Supplementary Note: Sequential mutation of a nanobody against Flavobacteriaceae thymidylate synthase

The target is thymidylate synthase from Flavobacteriaceae, the enzyme that makes the thymidylate needed for DNA; the chain used here may be one domain of it.

Target sequence: MKKSYNTPYGLMECYENYLVFHLASDGVTGEASKEILSFAMKHYVNRKYVFIASRKFASPISPSAYKAINPKYMVGLAIVSESDAVKKEAYNEQGLFNGAFSYFKTIAEAEDWANTVVRKS

The site centers on the target's first strand, K2 to T7, flanked by M1 and P8 in loops. Further strand residues, L11, E13 and H22, lie alongside, and F39 comes from a helix. The surface is therefore mixed: lysines K2 and K3 at one end, an acid at E13, and hydrophobic or aromatic groups at Y5, L11 and F39.

The binder is a nanobody, numbered sequentially along the chain.

Starting binder sequence: DVQLVESGGGLVQPGGSLRLSCAASGRTFSISWTGWFRQAPGKAREFVVAINRDGSTNDAVSLEGRFTISRDNAKNTVYLQINSLRPEDTAVYYCASTTSDDLGRLNKPSAYDYWGQGTLVTVSS

Co-folded model of the target and the binder:
């Protein structure tokens, strides 16, 4: 059985070792990132997980969004998009996250990766 | 046609618990999601939680997990368990169903094809 949440920022689908967040807008401010992360933390209380962010559009993301991440529990971050612009932006931001980071074109690839990351962490 | 009938509402004290029921009849095999909404006086109808035929759920993130949905397929009935009741939970609670599988729209009343008449929950302060 699966659990999902409709949030102001998009749909959050929760699985055992990872979540998939389908972002409803192009950008994430530090305040929005904190709320999004609070939803994930409430679901994954004291458990390690990977955050998979599915983005359709490239947009500027402030460095403060990455500072809101607690890497003790959020051990991986995957960006999923078919857009090359999003890919380039994601890799420019890779150094801001203190855990496992990757980019994929499909959610299925990110899911496979997420299970490996949680197992090794 | 699908008919939905809510029951289980009433007067409860803060901190208490209540279980609401939604009995479905008619052409129920086509239902994909059954959900609960609530409407407090002077407010818009607010999404609470929904359950899929397969047992998967979708929750309003703002309600802090105090609301648990379950189903009994043999009885064509969906239940809403409300725990740690607060005065702000006072509302008319509505059961609704849809044939759609669009997870992103489950929190919107317009996504639902069939509605019950509602059951009143009053939490005294």
């Amino acid at each position: 059985m699966k659990k999902s949440y409709n949030t102001p920022y998009g749909l959050m689908e929760c699985y055992e070792n990872y979540l998939v967040f389908h972002l409803a807008s192009d950008g994430v401010t530090g305040e929005a990132s904190k709320e999004i992360l609070s939803f994930a933390m409430k679901h994954y209380v004291n458990r390690k997980y990977v955050f998979i962010a599915s983005r359709k559009f490239a947009s500027p993301i402030s460095p403060s969004a990455y500072k809101a991440i607690n890497p003790k529990y959020m051990v991986g971050l995957a960006i999923v998009s078919e857009s090359d612009a999003v890919k380039k932006e994601a890799y420019n931001e890779q150094g801001l996250f203190n855990g496992a980071f990757s980019y994929f074109k499909t959610i299925a690839e990110a899911e496979d990766w997420a299970n490996t990351v949680v197992r090794k962490s | 046609d699908v008919q939905l009938v809510e029951s289980g509402g009433g007067l409860v004290q803060p901190g208490g618990s209540l279980r609401l029921s939604c009995a479905a009849s008619g052409r129920t095999f086509s239902i994909s999601w059954t959900g609960w909404f609530r409407q407090a006086p002077g407010k818009a109808r607010e999404f609470v939680v929904a359950i899929n035929r397969d047992g998967s759920t979708n929750d309003a993130v703002s309600l802090e997990g105090r609301f648990t949905i379950s189903r009994d397929n043999a009885k064509n009935t969906v239940y809403l368990q409300i725990n740690s009741l607060r005065p702000e939970d006072t509302a008319v609670y509505y059961c609704a169903s849809t044939t759609s599988d669009d997870l992103g729209r489950l929190n919107k009343p317009s996504a639902y094809d069939y509605w019950g008449q509602g059951t009143l929950v009053t939490v005294s302060s």

In the starting model, CDR2 lies along the target's first strand. Binder S56 hydrogen-bonds through its side chain to the backbone of K2, T57 pairs backbone to backbone with K2 and S4, N58 hydrogen-bonds to S4 and N6, and D59 forms a salt bridge with K3. Framework residue V61 packs against Y5, T7 and F39. From CDR3, L103 reaches N6 and L11, and N107 packs against N6. All structures and binding effects described here are computed by a model; none is measured. Each mutant is built on the running best, which changes only when a mutant is predicted to surpass it.

1. What is modeled in this case is T57L, in CDR2, and it appears to impair binding to the target severely; the starting design remains the running best. T57 pairs with K2 and S4 through backbone hydrogen bonds, including one from its own backbone to S4. With L57 the model no longer places the binder confidently, so no replacement contacts can be read. Leucine is bulkier than threonine, and that extra size may be poorly tolerated so close to the target strand.

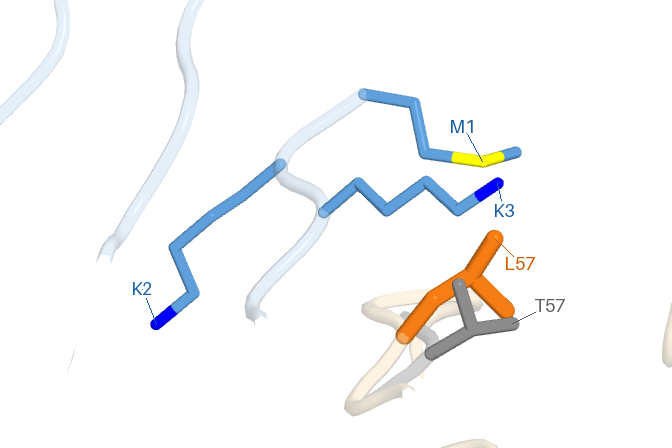
Close-up of T57L near target residues M1, K2 and K3, with the old side chain in gray, the new one in orange and the target in blue. Each close-up shows one of several predicted models, with close polar atoms joined by dashes; a bond that most other predictions lack is treated as absent in the text.

2. L103K, in CDR3, appears beneficial to binding in the prediction, by a clear margin, and becomes the running best. L103 packs on L11 and hydrogen-bonds to N6 through its backbone. K103 keeps both contacts and adds a salt bridge with E13. There are costs: the new lysine sits close to the like-charged K2, and S56 loses its hydrogen bond to the K2 backbone. The likely gain is charge pairing with E13, an acid that leucine cannot answer.

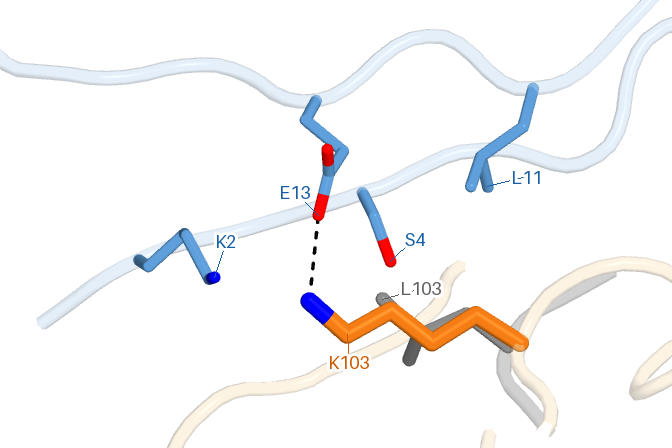
Close-up of L103K near target residues K2, S4, L11 and E13.

3. Flag on N107F, in CDR3: probable affinity loss, and a large one by prediction. L103K stays as the running best. N107 packs against N6, a polar side chain meeting another polar side chain. F107 yields no dependable placement, so its contacts are unknown. Phenylalanine is both larger and far less polar than asparagine, and either difference could be the problem here.

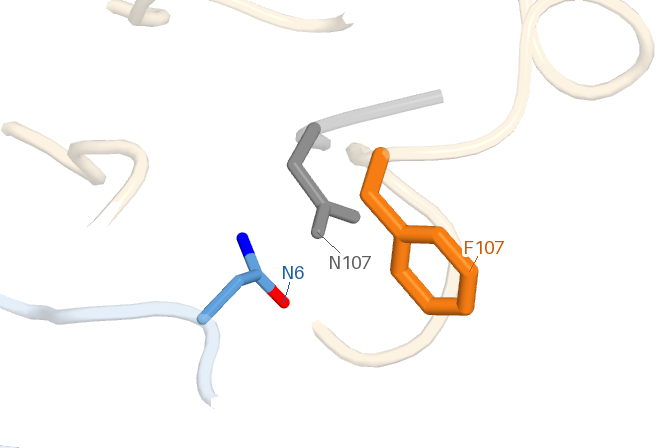
Close-up of N107F near target residue N6.

4. Binding with S56P, in CDR2, worsens in the model, and the running best is unchanged. S56 packs on K2 at the start of the target strand. P56 holds no lasting contact with the target, and the binder settles into a different pose. Proline lacks serine's hydroxyl and is more rigid, which may disturb this stretch of CDR2. Because the whole pose shifts, the loss cannot be pinned on the K2 contact alone.

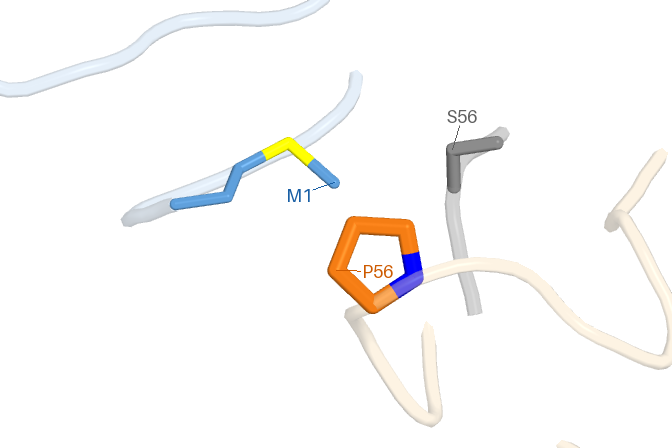
Close-up of S56P near target residue M1, with the old binder laid onto the new pose.

5. What is modeled in this case is L106F, in CDR3, and it appears to impair binding to the target by a wide margin; L103K remains the running best. L106 itself makes only marginal contact with N6, so little direct interaction is at stake. Even so, the model finds no reliable placement for the F106 binder. Both side chains are hydrophobic, which leaves phenylalanine's greater size as the plainest suspect, though the contacts do not show what it disturbs.

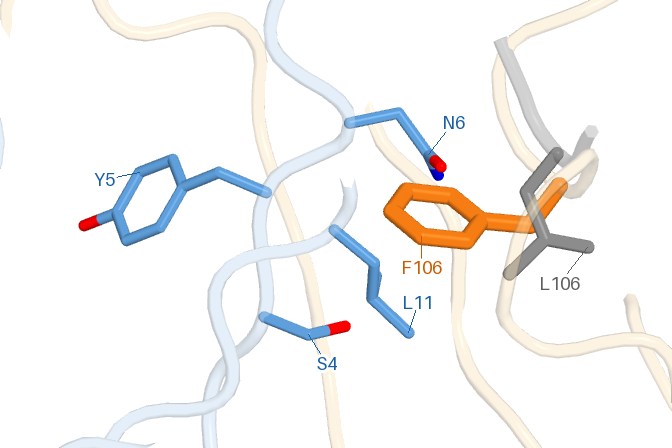
Close-up of L106F near target residues S4, Y5, N6 and L11, with the mutant laid onto the earlier design's pose.

6. G55P, in CDR2, appears strongly detrimental to binding in the prediction, and the running best stands. G55 sits at the edge of the interface, grazing M1 and little else. With P55 the binder's position becomes uncertain. Glycine is the most flexible residue and proline the most rigid, so a changed loop shape is a reasonable inference. The loss of so slight a contact with M1 would hardly account for a drop this large.

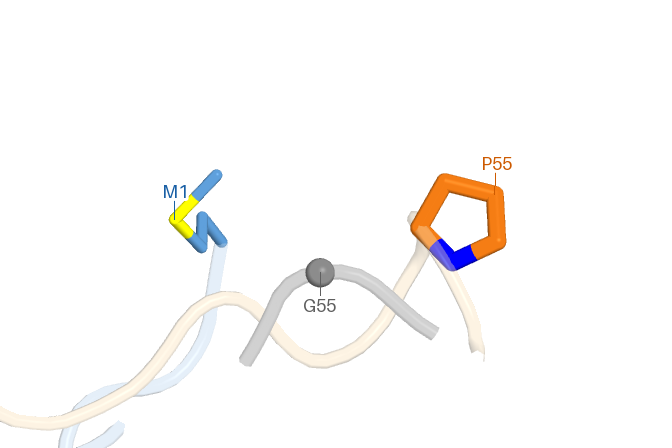
Close-up of G55P near target residue M1, with the mutant laid onto the earlier design's pose.

7. Flag on D59T, in CDR2: possible affinity gain, a clear one by prediction, and the mutant becomes the running best. D59 forms a salt bridge with K3, packs on K3 and Y5, and pairs with S4 through the backbone. T59 gives up the salt bridge but keeps its packing on Y5, and its backbone now pairs with both S4 and N6. Nearby, N58 packs on Y5, while V61 packs on F39 and gains a backbone pairing with N6. An uncharged side chain may simply suit the space beside the aromatic Y5 better than a charged one.

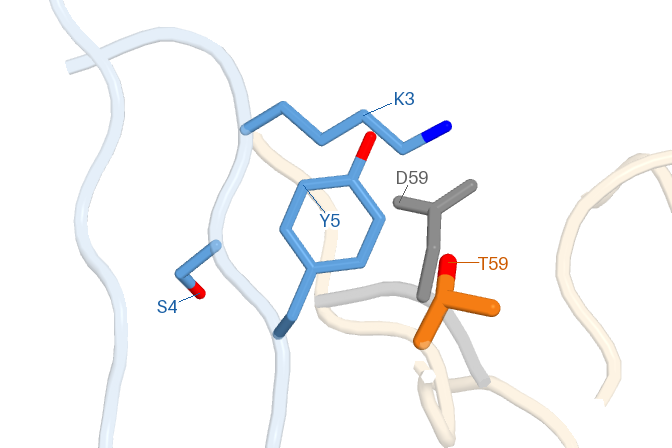
Close-up of D59T near target residues K3, S4 and Y5.

8. Binding with N107F, tried again now that T59 is in place, worsens greatly in the model. The running best keeps N107, which still packs against N6. As before, F107 leaves the binder without a trustworthy placement. The changed neighborhood in CDR2 does not rescue the mutation, which is consistent with a problem local to CDR3, perhaps the size of the ring or its lack of polarity.

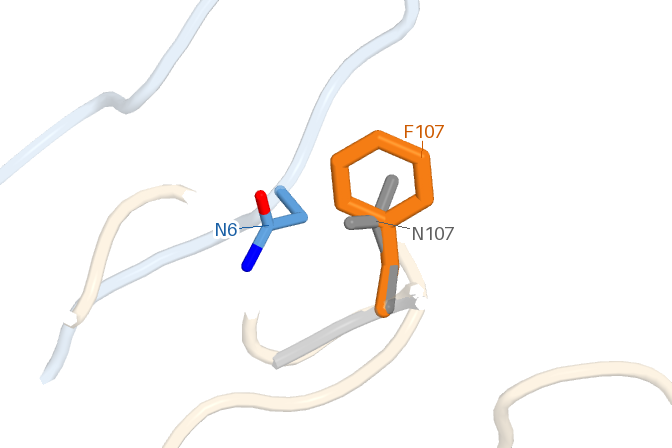
Close-up of N107F near target residue N6, with the mutant laid onto the earlier design's pose.

9. What is modeled in this case is G104Y, in CDR3, and it appears to leave binding to the target about unchanged; it is not carried forward. G104 has no side chain to offer and only grazes N6 and L11. Y104 packs on L11 and H22, while F47 gains packing on N6 and N107 gains a hydrogen bond to N6. Against this, N58 loses its packing on Y5 and its hydrogen bond to N6, and K103 loses its backbone hydrogen bond to N6. The gains and losses plausibly cancel.

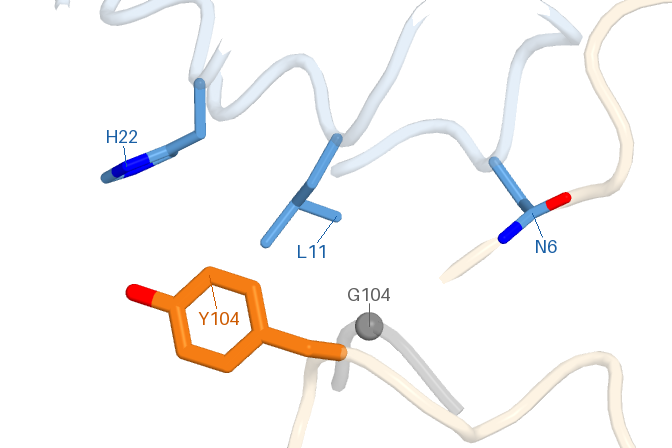
Close-up of G104Y near target residues N6, L11 and H22.

10. T57N, in CDR2, appears highly detrimental to binding in the prediction, and the running best is kept. T57 still holds its backbone hydrogen bonds with K2 and S4. N57 gives no confident placement, just as L57 does in mutant 1. Asparagine is polar, so lost polarity cannot be the shared cause of the two failures. Both replacements are larger than threonine, which keeps size as a possible explanation.

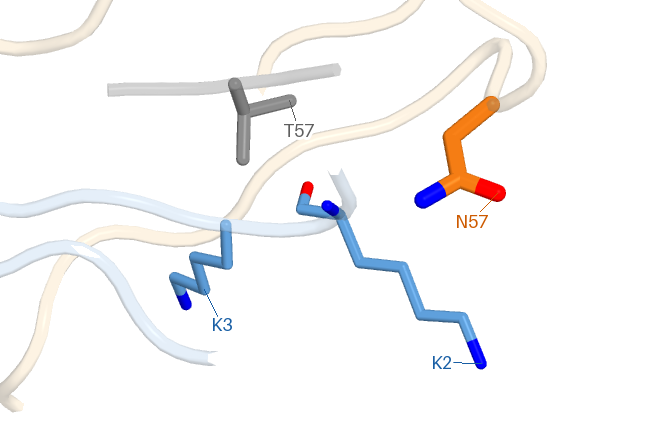
Close-up of T57N near target residues K2 and K3, with the mutant laid onto the earlier design's pose.

11. Flag on L106F, repeated in the background that carries T59: probable affinity loss, again a large one by prediction. The running best retains L106, whose touch on N6 is slight. F106 once more leaves the modeled pose unresolved. Since the outcome matches mutant 5, the D59T change does not make room for the ring, if size is indeed the trouble.

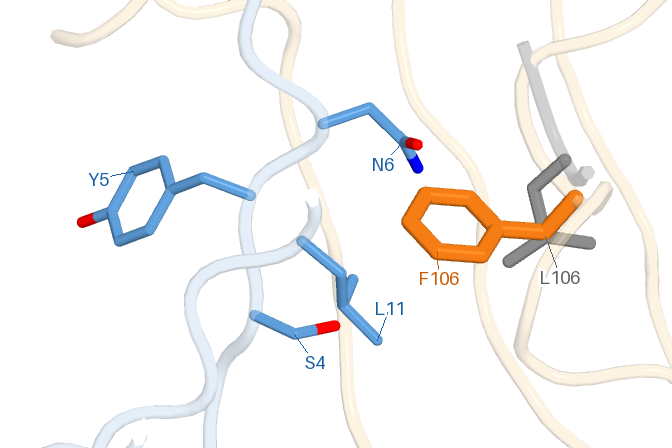
Close-up of L106F near target residues S4, Y5, N6 and L11, with the mutant laid onto the earlier design's pose.

12. Binding with N107K, in CDR3, worsens sharply in the model, and the running best is unchanged. N107 packs on N6; K107 has no reliable modeled position. Lysine is polar, unlike the phenylalanine of mutants 3 and 8, so polarity by itself does not secure this position. What lysine and phenylalanine share is a longer, bulkier side chain than asparagine's, and this may be what the site resists.

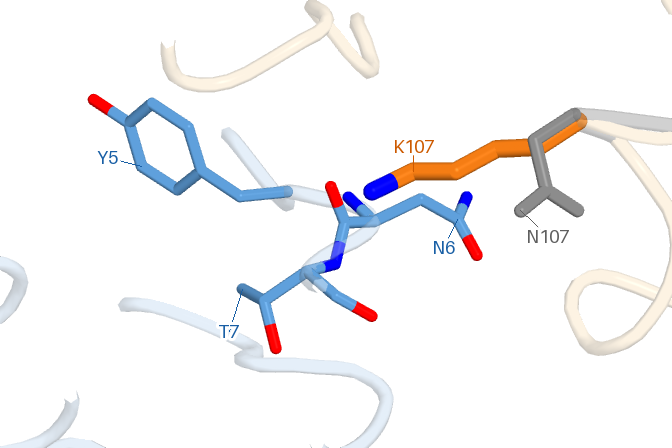
Close-up of N107K near target residues Y5, N6 and T7, with the mutant laid onto the earlier design's pose.

13. What is modeled in this case is G104F, in CDR3, and it appears to enhance binding to the target clearly; it becomes the running best. G104 only grazes N6 and L11, whereas F104 packs on L11 and H22, as Y104 does in mutant 9. N58 again pays, losing its packing on S4 and Y5 and its hydrogen bond to N6. Phenylalanine differs from tyrosine only by lacking the hydroxyl, so a purely hydrophobic ring may suit the surface at L11 better.

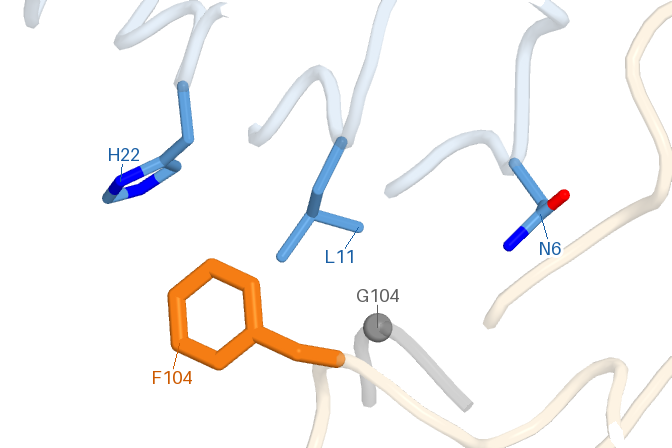
Close-up of G104F near target residues N6, L11 and H22.

14. S56M, in CDR2, appears detrimental to binding in the prediction, and the running best stays in place. S56 at this stage only skims M1 and K2. M56 packs on K2 more fully, yet the mutant ranks lower, so the visible contacts do not explain the result. Like proline in mutant 4, methionine lacks serine's small polar hydroxyl, and that loss may matter.

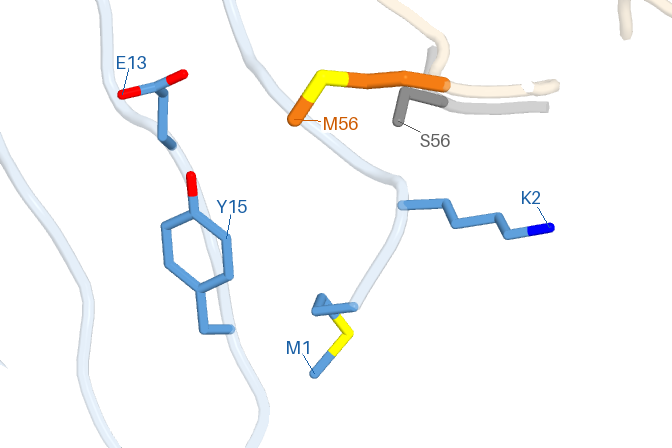
Close-up of S56M near target residues M1, K2, E13 and Y15.

15. Flag on T59I, in CDR2: possible affinity gain, a clear one by prediction, and the mutant becomes the running best. T59 pairs through its backbone with S4 and N6 and packs on Y5; I59 does the same. Elsewhere, S56 regains its hydrogen bond to the K2 backbone, and framework E64 forms a salt bridge with K3. Isoleucine is more hydrophobic than threonine, which may favor its place against Y5.

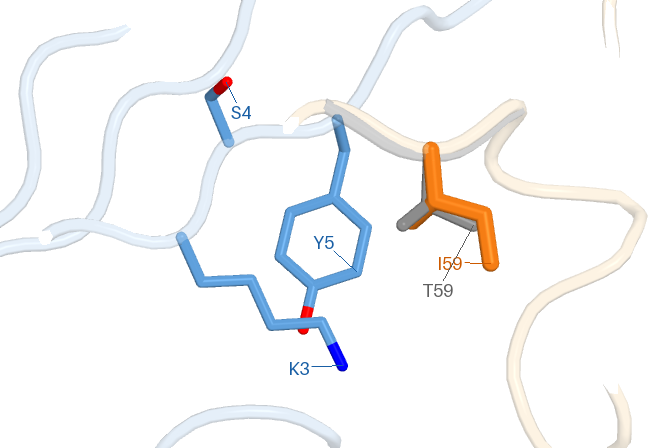
Close-up of T59I near target residues K3, S4 and Y5.

The overall best is thus the design carrying L103K, G104F and D59I, the last reached by way of threonine. It is predicted to bind far better than the starting design, with a confident modeled interface.

Final binder sequence: DVQLVESGGGLVQPGGSLRLSCAASGRTFSISWTGWFRQAPGKAREFVVAINRDGSTNIAVSLEGRFTISRDNAKNTVYLQINSLRPEDTAVYYCASTTSDDKFRLNKPSAYDYWGQGTLVTVSS

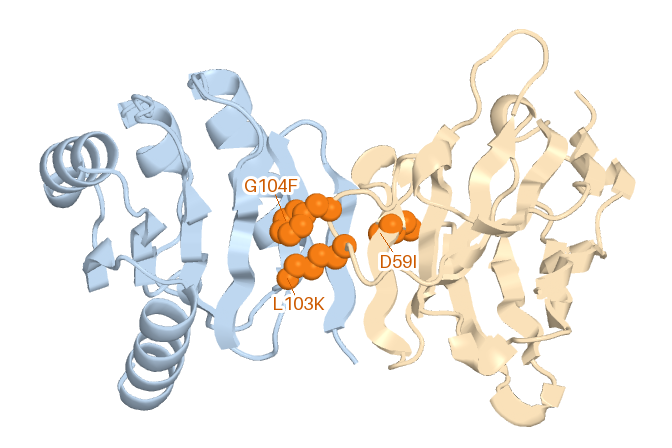
The whole final complex, with the target in pale blue, the binder in pale orange and the side chains that differ from the start as orange spheres.

What this target wants, as far as the predictions can say, is a CDR2 that runs along its first strand and a CDR3 that covers L11, E13 and H22. At position 59, the predictions favor an uncharged side chain against Y5, with isoleucine ahead of threonine and threonine ahead of aspartate. The K3 salt bridge lost with aspartate is not essential there, and in the final model E64 supplies one instead. At 103, lysine is favored over leucine, probably because it pairs with E13 while still packing on L11, despite the nearby K2. At 104, an aromatic ring covers L11 and H22; phenylalanine is predicted to help, whereas tyrosine makes little difference.

Other positions are best left alone. T57 fails as leucine or asparagine, and N107 as phenylalanine or lysine, so small polar residues that maintain the contacts with K2, S4 and N6 are favored. S56 does better as serine than as proline or methionine, though the contacts explain this only in part. Proline at 55 and phenylalanine at 106 are to be avoided, even though the residues they replace hardly meet the target: a position with little contact can still matter to the predicted pose.